Target, a DUF995 domain-containing protein from Rhodobacterales: MAVAGGWMSWHSHFMRMFAFIFFALVPSLAHAAMTAEEFDAYTKGKTFIYGAGGAPYGIEQYLDNRRVRWSFVEGECQEGEWFEEDGLICFVYDTEPEPQCWSFEAGPDGLIARFENDPTEVELYEAGQSETPLICPGPDVGV

Starting binder, an 80-residue minibinder: RQLEEASENSEEYQKYKKDFIAFATEVLKKLNSKDITKEDKKEFKQIVKEFKKAAEKLEDEYVRYSYLNFLLFLLDQLNQ

Modelled complex:
Amino acid sequence: MAVAGGWMSWHSHFMRMFAFIFFALVPSLAHAAMTAEEFDAYTKGKTFIYGAGGAPYGIEQYLDNRRVRWSFVEGECQEGEWFEEDGLICFVYDTEPEPQCWSFEAGPDGLIARFENDPTEVELYEAGQSETPLICPGPDVGV
Amino acid sequence: RQLEEASENSEEYQKYKKDFIAFATEVLKKLNSKDITKEDKKEFKQIVKEFKKAAEKLEDEYVRYSYLNFLLFLLDQLNQ
Repeated sequence: MAVAGGWMSWHSHFMRMFAFIFFALVPSLAHAAMTAEEFDAYTKGKTFIYGAGGAPYGIEQYLDNRRVRWSFVEGECQEGEWFEEDGLICFVYDTEPEPQCWSFEAGPDGLIARFENDPTEVELYEAGQSETPLICPGPDVGV
Repeated sequence: RQLEEASENSEEYQKYKKDFIAFATEVLKKLNSKDITKEDKKEFKQIVKEFKKAAEKLEDEYVRYSYLNFLLFLLDQLNQ
């Protein structure tokens, strides 16, 4: 070390600051979440079973114009739509005014969805996909 | 009017729900592991048929169709 103190201290600060900025600019955020276009292309025309912890959680059919039909294992079939907001895929059902927003990513075994209104509560996994439509009975369902 | 029904809270219904979730979990696990055999599929299809027959007797139309949608989805997966 030829020069005392100042050069080493300054060099150390630059390396830390430069490394921090460089590391911060590479975060996985840009690589993890699916865009609305990617999500629409992956899901349109299909019906998905989502699992939580390996158990069936719900089933969702993706229709044209970003319309959806959702059913829990037990409960009323819901119709709604999805839209993109702030990099999230948000669902609004005709009977539920509150948007439910998810981050989606494509994993090796299919979609992974994390509920962003409360990320600690729900994480869902694609457990299967089909072209079988979801039947939603309602006031006008006569069949 | 009075048939709006809460029978879906019966002890019999709760057992059906528990058994369905356990069965569906097993089927999905076998499908996702790619470990499922032709004999597994034959056995699973028979059990799906039994669950479907019972589901068709559920009084609440919305609950009935929620199970039928899952059972038909599973049947489609098992037929591939």

The site was a stretch of target strands and loops. Binder helix 3 lay across the target's Ile49, Ile59, Val73 and Leu134 to Pro137, while helix 1 reached its Pro56 and Glu74. Every structure and outcome here was computed, and none came from an assay. Each variant was built on and compared with the working design, meaning the best one so far.

## Variant 1: positions 61 and 70

The summary for p.Glu61Ser with p.Phe70Tyr: predicted binding went sharply down. Ser61 gave up the glutamate's packing on target Pro137. Tyr70 kept the phenylalanine's contacts and added hydrogen bonds to the target backbone at Gly58, Ser71 and Val73. Burying a hydroxyl in this largely nonpolar spot may have cost more than those bonds repaid.

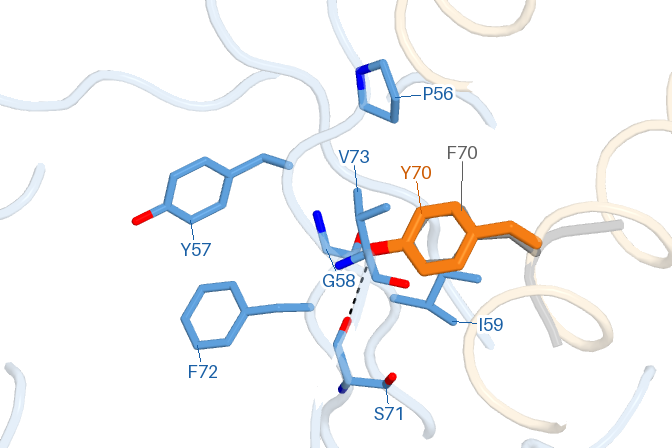
p.Phe70Tyr near target Pro56, Gly58, Ile59, Ser71 and Val73, with the old side chain gray, the new one orange and target residues blue. Dashes in these pictures mark polar contacts in a single prediction; the text goes by what most predictions agree on, which may be fewer bonds.

## Variant 2: positions 73 and 77

Taken as a pair, p.Phe73Val and p.Gln77Met appeared to favor binding in the model. The binder's smaller Val73 dropped several of the ring's contacts but packed on target Ile49, Ile59, Ser130 and Thr132. Met77 traded a hydrogen bond to the target's Gln129 backbone for packing on Gly128. Helix 3 perhaps sat better with less bulk beneath it. Both swaps were kept.

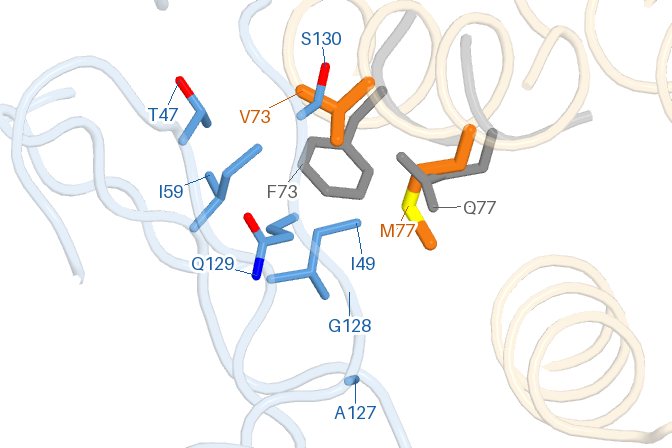
p.Phe73Val and p.Gln77Met near target Ile49, Ile59, Gly128 and Ser130.

## Variant 3: positions 21 and 28

What p.Ile21Lys and p.Leu28Phe did, basically, was leave predicted binding about where it was. Position 21 stayed peripheral, while Phe28 extended the leucine's reach from target Ile49 and Ala127 to Gly51, Ala55 and Pro56. Binder Tyr13 and Lys17 lost their polar links to target Glu74, possibly cancelling that gain. Neither swap was kept.

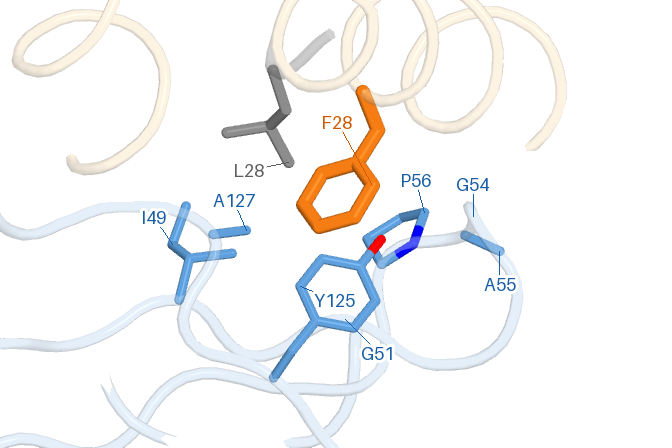
p.Leu28Phe near target Ile49, Pro56 and Ala127.

## Variant 4: positions 62, 77 and 80

Carrying p.Tyr62Phe, p.Met77Glu and p.Gln80Tyr, the binder was predicted to attach much less firmly. Phe62 lost the tyrosine's hydrogen bond to the target's Gly138 backbone, and Tyr80 found no lasting partner. Glu77 bonded to the target's Gln129 backbone, but brought a charge against Gly128, where methionine may have been easier to bury.

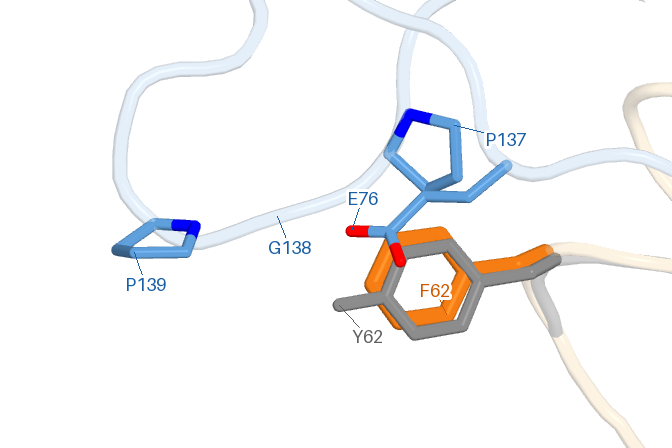
p.Tyr62Phe near target Glu76, Pro137 and Gly138.

## Variant 5: positions 17 and 69

p.Lys17Glu with p.Asn69Leu versus the working design: a large predicted advantage to the working design. Glu17 replaced a salt bridge to target Glu74 with a like-charge pairing. Leu69 still packed on target Leu134 but could not make the asparagine's hydrogen bond to the Ile135 backbone. Either loss could have been responsible.

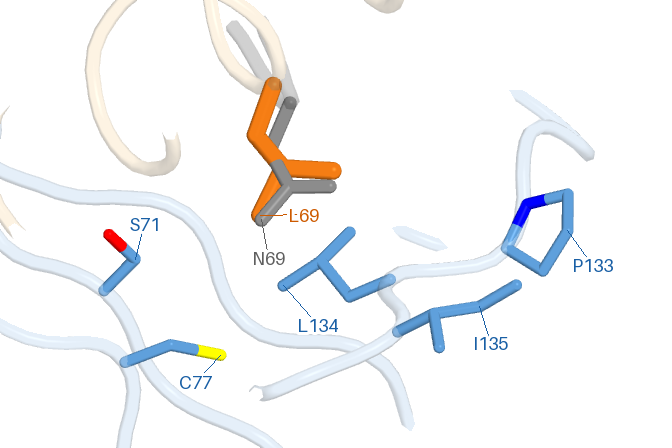
p.Asn69Leu near target Leu134 and Ile135.

## Variant 6: positions 69, 70 and 77

For p.Asn69Phe, p.Phe70Ile and p.Met77Leu, the direction of predicted binding was steeply downward. The model could not place this binder reliably, so there were no new contacts to interpret. As in variant 5, the asparagine side chain that bonded to target Ile135 was gone.

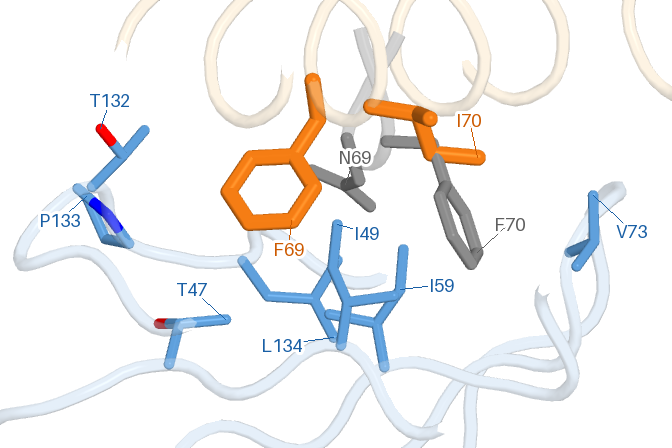
p.Phe70Ile and p.Asn69Phe near target Ile49, Ile59 and Leu134.

## Variant 7: positions 61 and 67

Taken together, p.Glu61Ser and p.Tyr67Phe appeared roughly neutral for computed binding, and were not kept. Ser61 again loosened the contact with target Pro137, and position 67 only grazed the target with either ring. That made Tyr70 the likelier cause of the drop in variant 1.

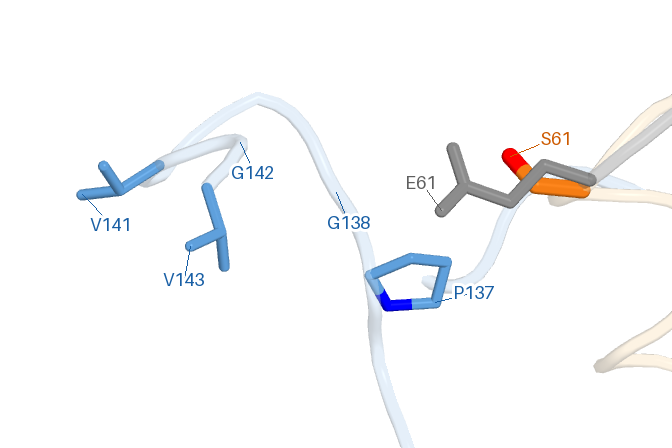
p.Glu61Ser near target Pro137 and Val141.

## Variant 8: positions 62 and 70

The effect of p.Tyr62Leu and p.Phe70Tyr was to reduce predicted binding. Leu62 kept packing on target Glu76 and Pro137 but lost the bond to Gly138. Tyr70 bonded to the target backbone at Tyr57 and Gly58 while losing Ile49. Again, its extra hydrogen bonds came with no overall gain.

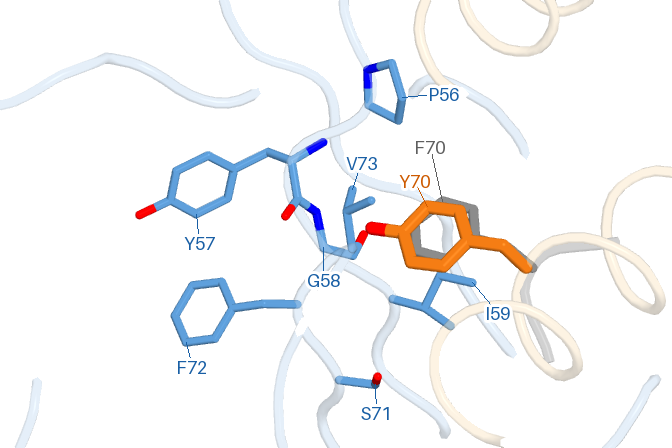
p.Phe70Tyr near target Tyr57, Gly58 and Ile59.

## Variant 9: positions 25, 32 and 62

With p.Thr25Ser, p.Asn32Lys and p.Tyr62Asp, the binder was expected to attach more firmly. Ser25 turned a glancing contact into a hydrogen bond to the target's Gly54 backbone, and Lys32 lay loosely near acidic target Asp109 and Glu126. Asp62 looked unfavorable, losing target Pro137 and Gly138 and sitting beside like-charged Glu76. However, binder Ala24, Ser66 and Tyr67 gained contacts, suggesting better seating overall. All three swaps went forward.

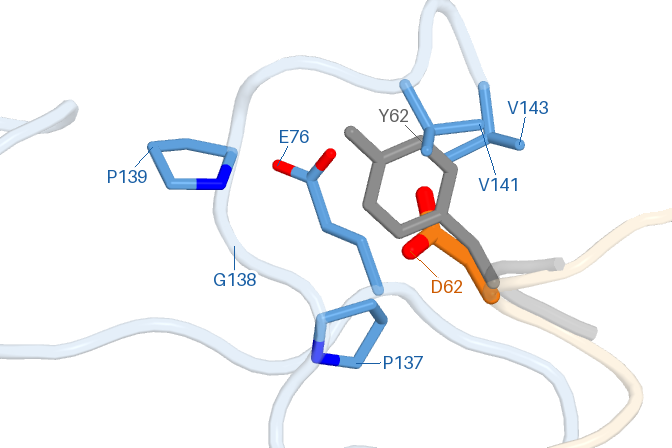
p.Tyr62Asp near target Glu76, Pro137 and Gly138.

## Variant 10: positions 32 and 67

Setting p.Lys32Val and p.Tyr67Trp against the working design, the prediction favored the working design. Val32 packed on target Ala127 but removed a positive charge from an acidic neighborhood. Trp67 kept target Val73 and lost Glu74, so the bigger ring bought no extra packing.

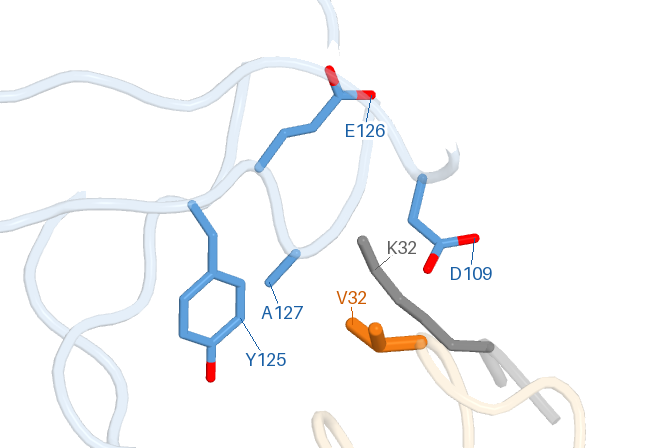
p.Lys32Val near target Asp109, Glu126 and Ala127.

## Variant 11: positions 32, 65 and 67

In short, p.Lys32Arg, p.Tyr65Met and p.Tyr67Leu sent predicted binding downward. Arg32 gained packing on target Tyr125 and a bond to the Glu126 backbone, and Met65 kept the tyrosine's partners, Ile135 and Pro137. Leu67 largely let go of target Val73 and Glu74, and binder Ser66 lost contacts too, so the cost probably lay on helix 3.

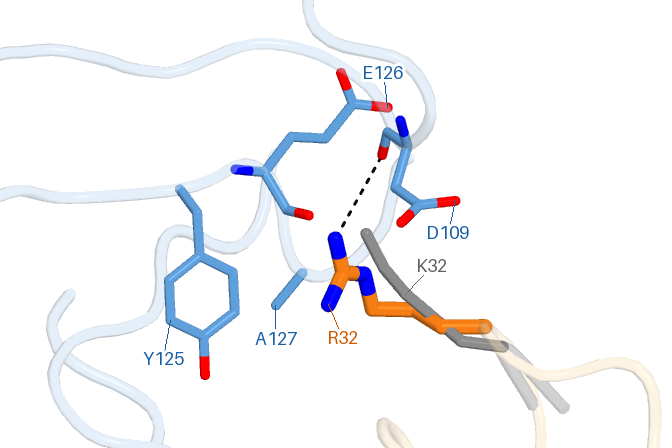
p.Lys32Arg near target Tyr125 and Glu126.

## Variant 12: positions 20, 65 and 67

As a set, p.Phe20Ala, p.Tyr65Leu and p.Tyr67Phe appeared to strongly disfavor modelled binding. Ala20 lost the ring's packing on target Val73, and Phe67 only brushed Val73 and Glu74. Leu65 still met target Ile135 and Pro137. Since Phe67 was tolerated in variant 7, suspicion fell more on the other swaps; removing Phe20 might also have loosened the binder's own fold.

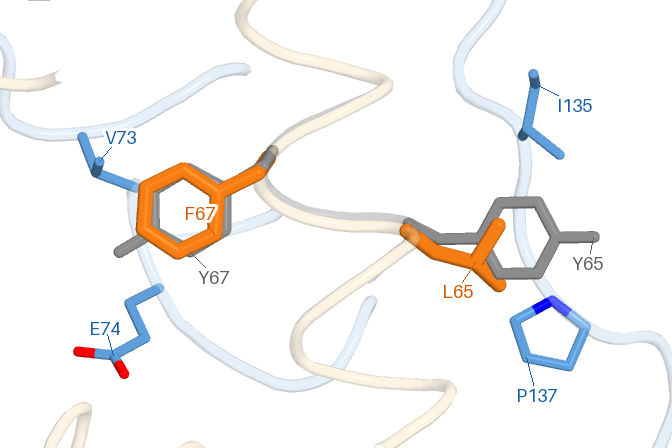
p.Tyr65Leu and p.Tyr67Phe near target Val73, Glu74, Ile135 and Pro137.

## Variant 13: positions 21 and 60

What p.Ile21Val and p.Asp60Pro did was lower predicted binding. Position 21 stayed marginal beside target Ala55 and Pro56, and loop position 60 had no stable target contact either way. Binder Ser66 lost its bond to the target's Phe72 backbone, but the contacts otherwise explained little.

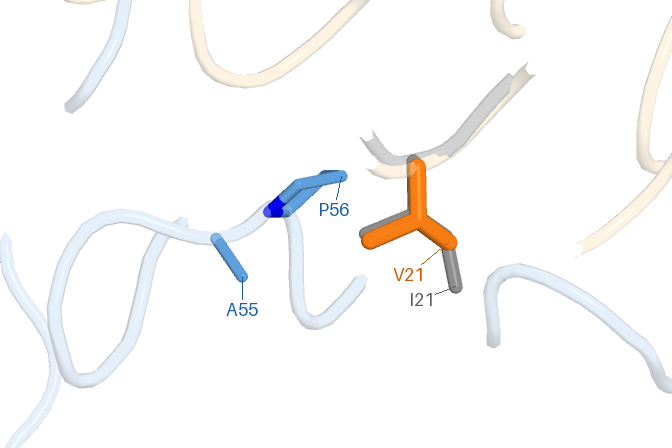
p.Ile21Val near target Ala55 and Pro56.

## Variant 14: positions 76 and 77

Carrying p.Asp76Arg and p.Met77Leu, the binder was predicted to hold less firmly. Arg76 bonded to target Thr132, abandoning the aspartate's hydrogen bond and packing with Ser130, which binder Val73 also lost. Leu77 packed on target Gly128 as methionine had, making the departure from Ser130 the more visible cost.

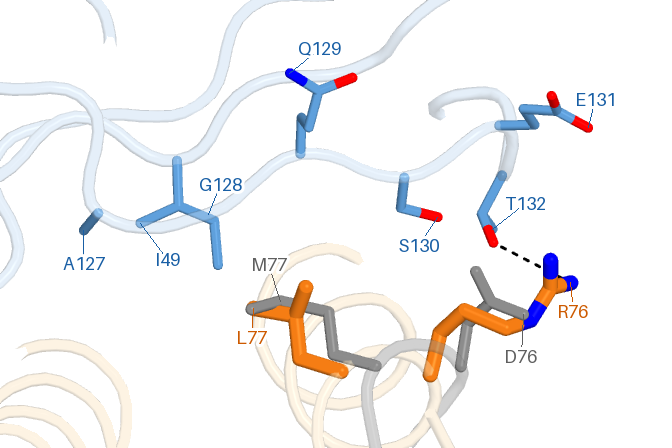
p.Met77Leu and p.Asp76Arg near target Gly128, Ser130 and Thr132.

## Variant 15: positions 25 and 62

p.Ser25Leu plus p.Asp62Asn versus the working design: the computed advantage went to the working design. Asn62 removed the like-charge pairing with target Glu76, but Leu25 replaced the hydrogen bond to Gly54 with simple packing, and binder Ala24 lost target Pro56. Any electrostatic relief was apparently outweighed.

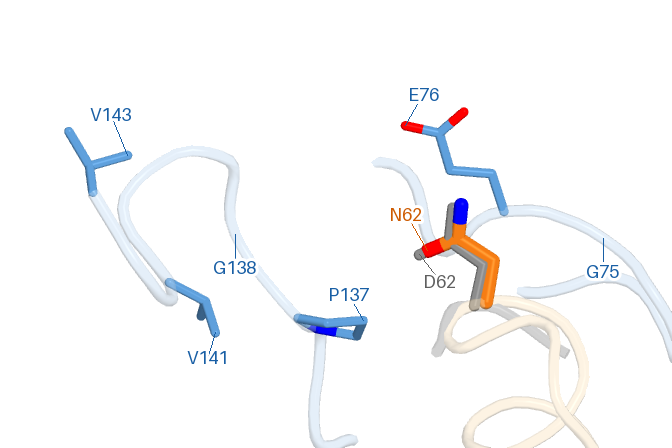
p.Asp62Asn near target Glu76 and Pro137.

## Variant 16: positions 67 and 70

The summary for p.Tyr67Glu with p.Phe70Tyr: predicted binding fell a long way. Glu67 gave up packing on target Val73 and Glu74 and added acid to an already acidic region. Tyr70 once more bonded to target backbone while losing Ile49. Every variant containing it had fared worse, though it was never tested alone.

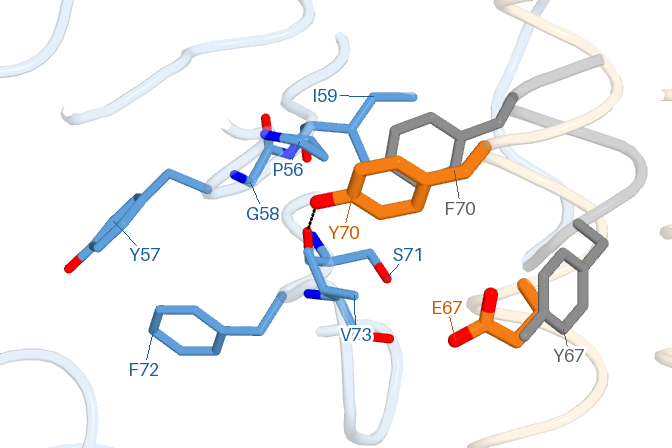
p.Phe70Tyr and p.Tyr67Glu near target Gly58, Ile59, Ser71 and Val73.

## Variant 17: positions 34 and 70

Taken together, p.Lys34Gly and p.Phe70Ile appeared to favor predicted binding, and both were kept. Loop position 34 had no settled target contact before or after. Ile70 retained only target Ile59 from the ring's broad footprint, so contacts did not explain the gain; a compact side chain or a more flexible loop may have eased the fit. In hindsight, variant 6 more likely suffered from Phe69 than from Ile70.

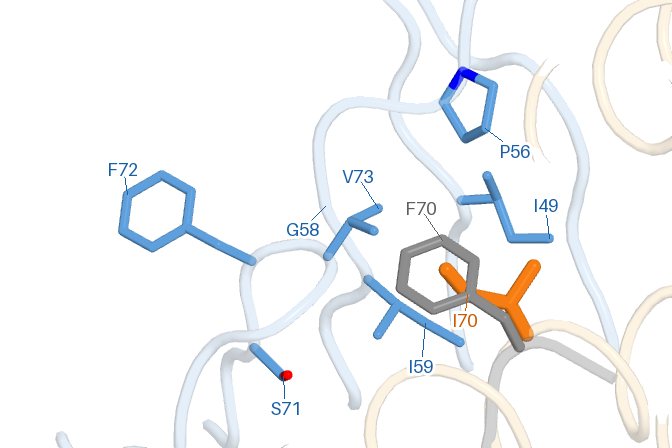
p.Phe70Ile near target Ile49, Pro56, Ile59 and Val73.

## The resulting design

Variant 17 was the best overall, with a confidently modelled interface and far better predicted binding than the start: RQLEEASENSEEYQKYKKDFIAFASEVLKKLKSGDITKEDKKEFKQIVKEFKKAAEKLEDEDVRYSYLNILLVLLDMLNQ

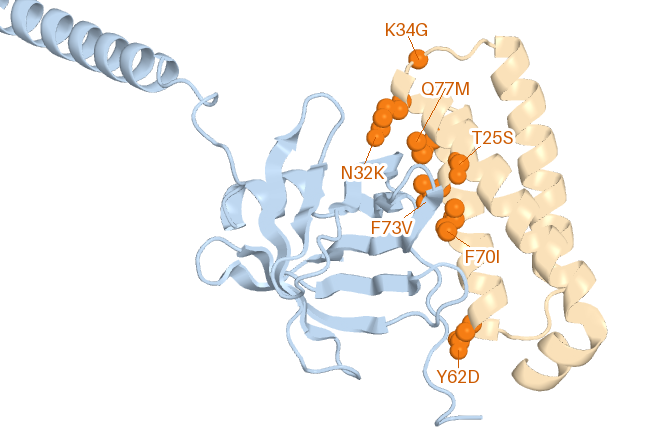
The final complex, with the target pale blue, the binder pale orange and side chains that differ from the start as orange spheres.

Most swaps were tested in groups, so single-position preferences remained inferences. On binder helix 3, the predictions favored compact nonpolar residues at 70 and 73 over target Ile59 and Ile49, with Met77 on Gly128. They also favored retaining binder Asn69 and Asp76 for hydrogen bonds to target Ile135 and Ser130, Tyr65 against Pro137, and Tyr67 against Val73 and Glu74.

On binder helix 1, they favored Tyr13 and Lys17 facing target Glu74, a small polar Ser25 at Gly54, nonpolar packing from position 28 on Ile49 and Ala127, and Lys32 near Asp109 and Glu126. The things to avoid were tyrosine at binder position 70, nonpolar replacements for Asn69, shrinking Phe20 to alanine, and glutamate at 17, 67 or 77.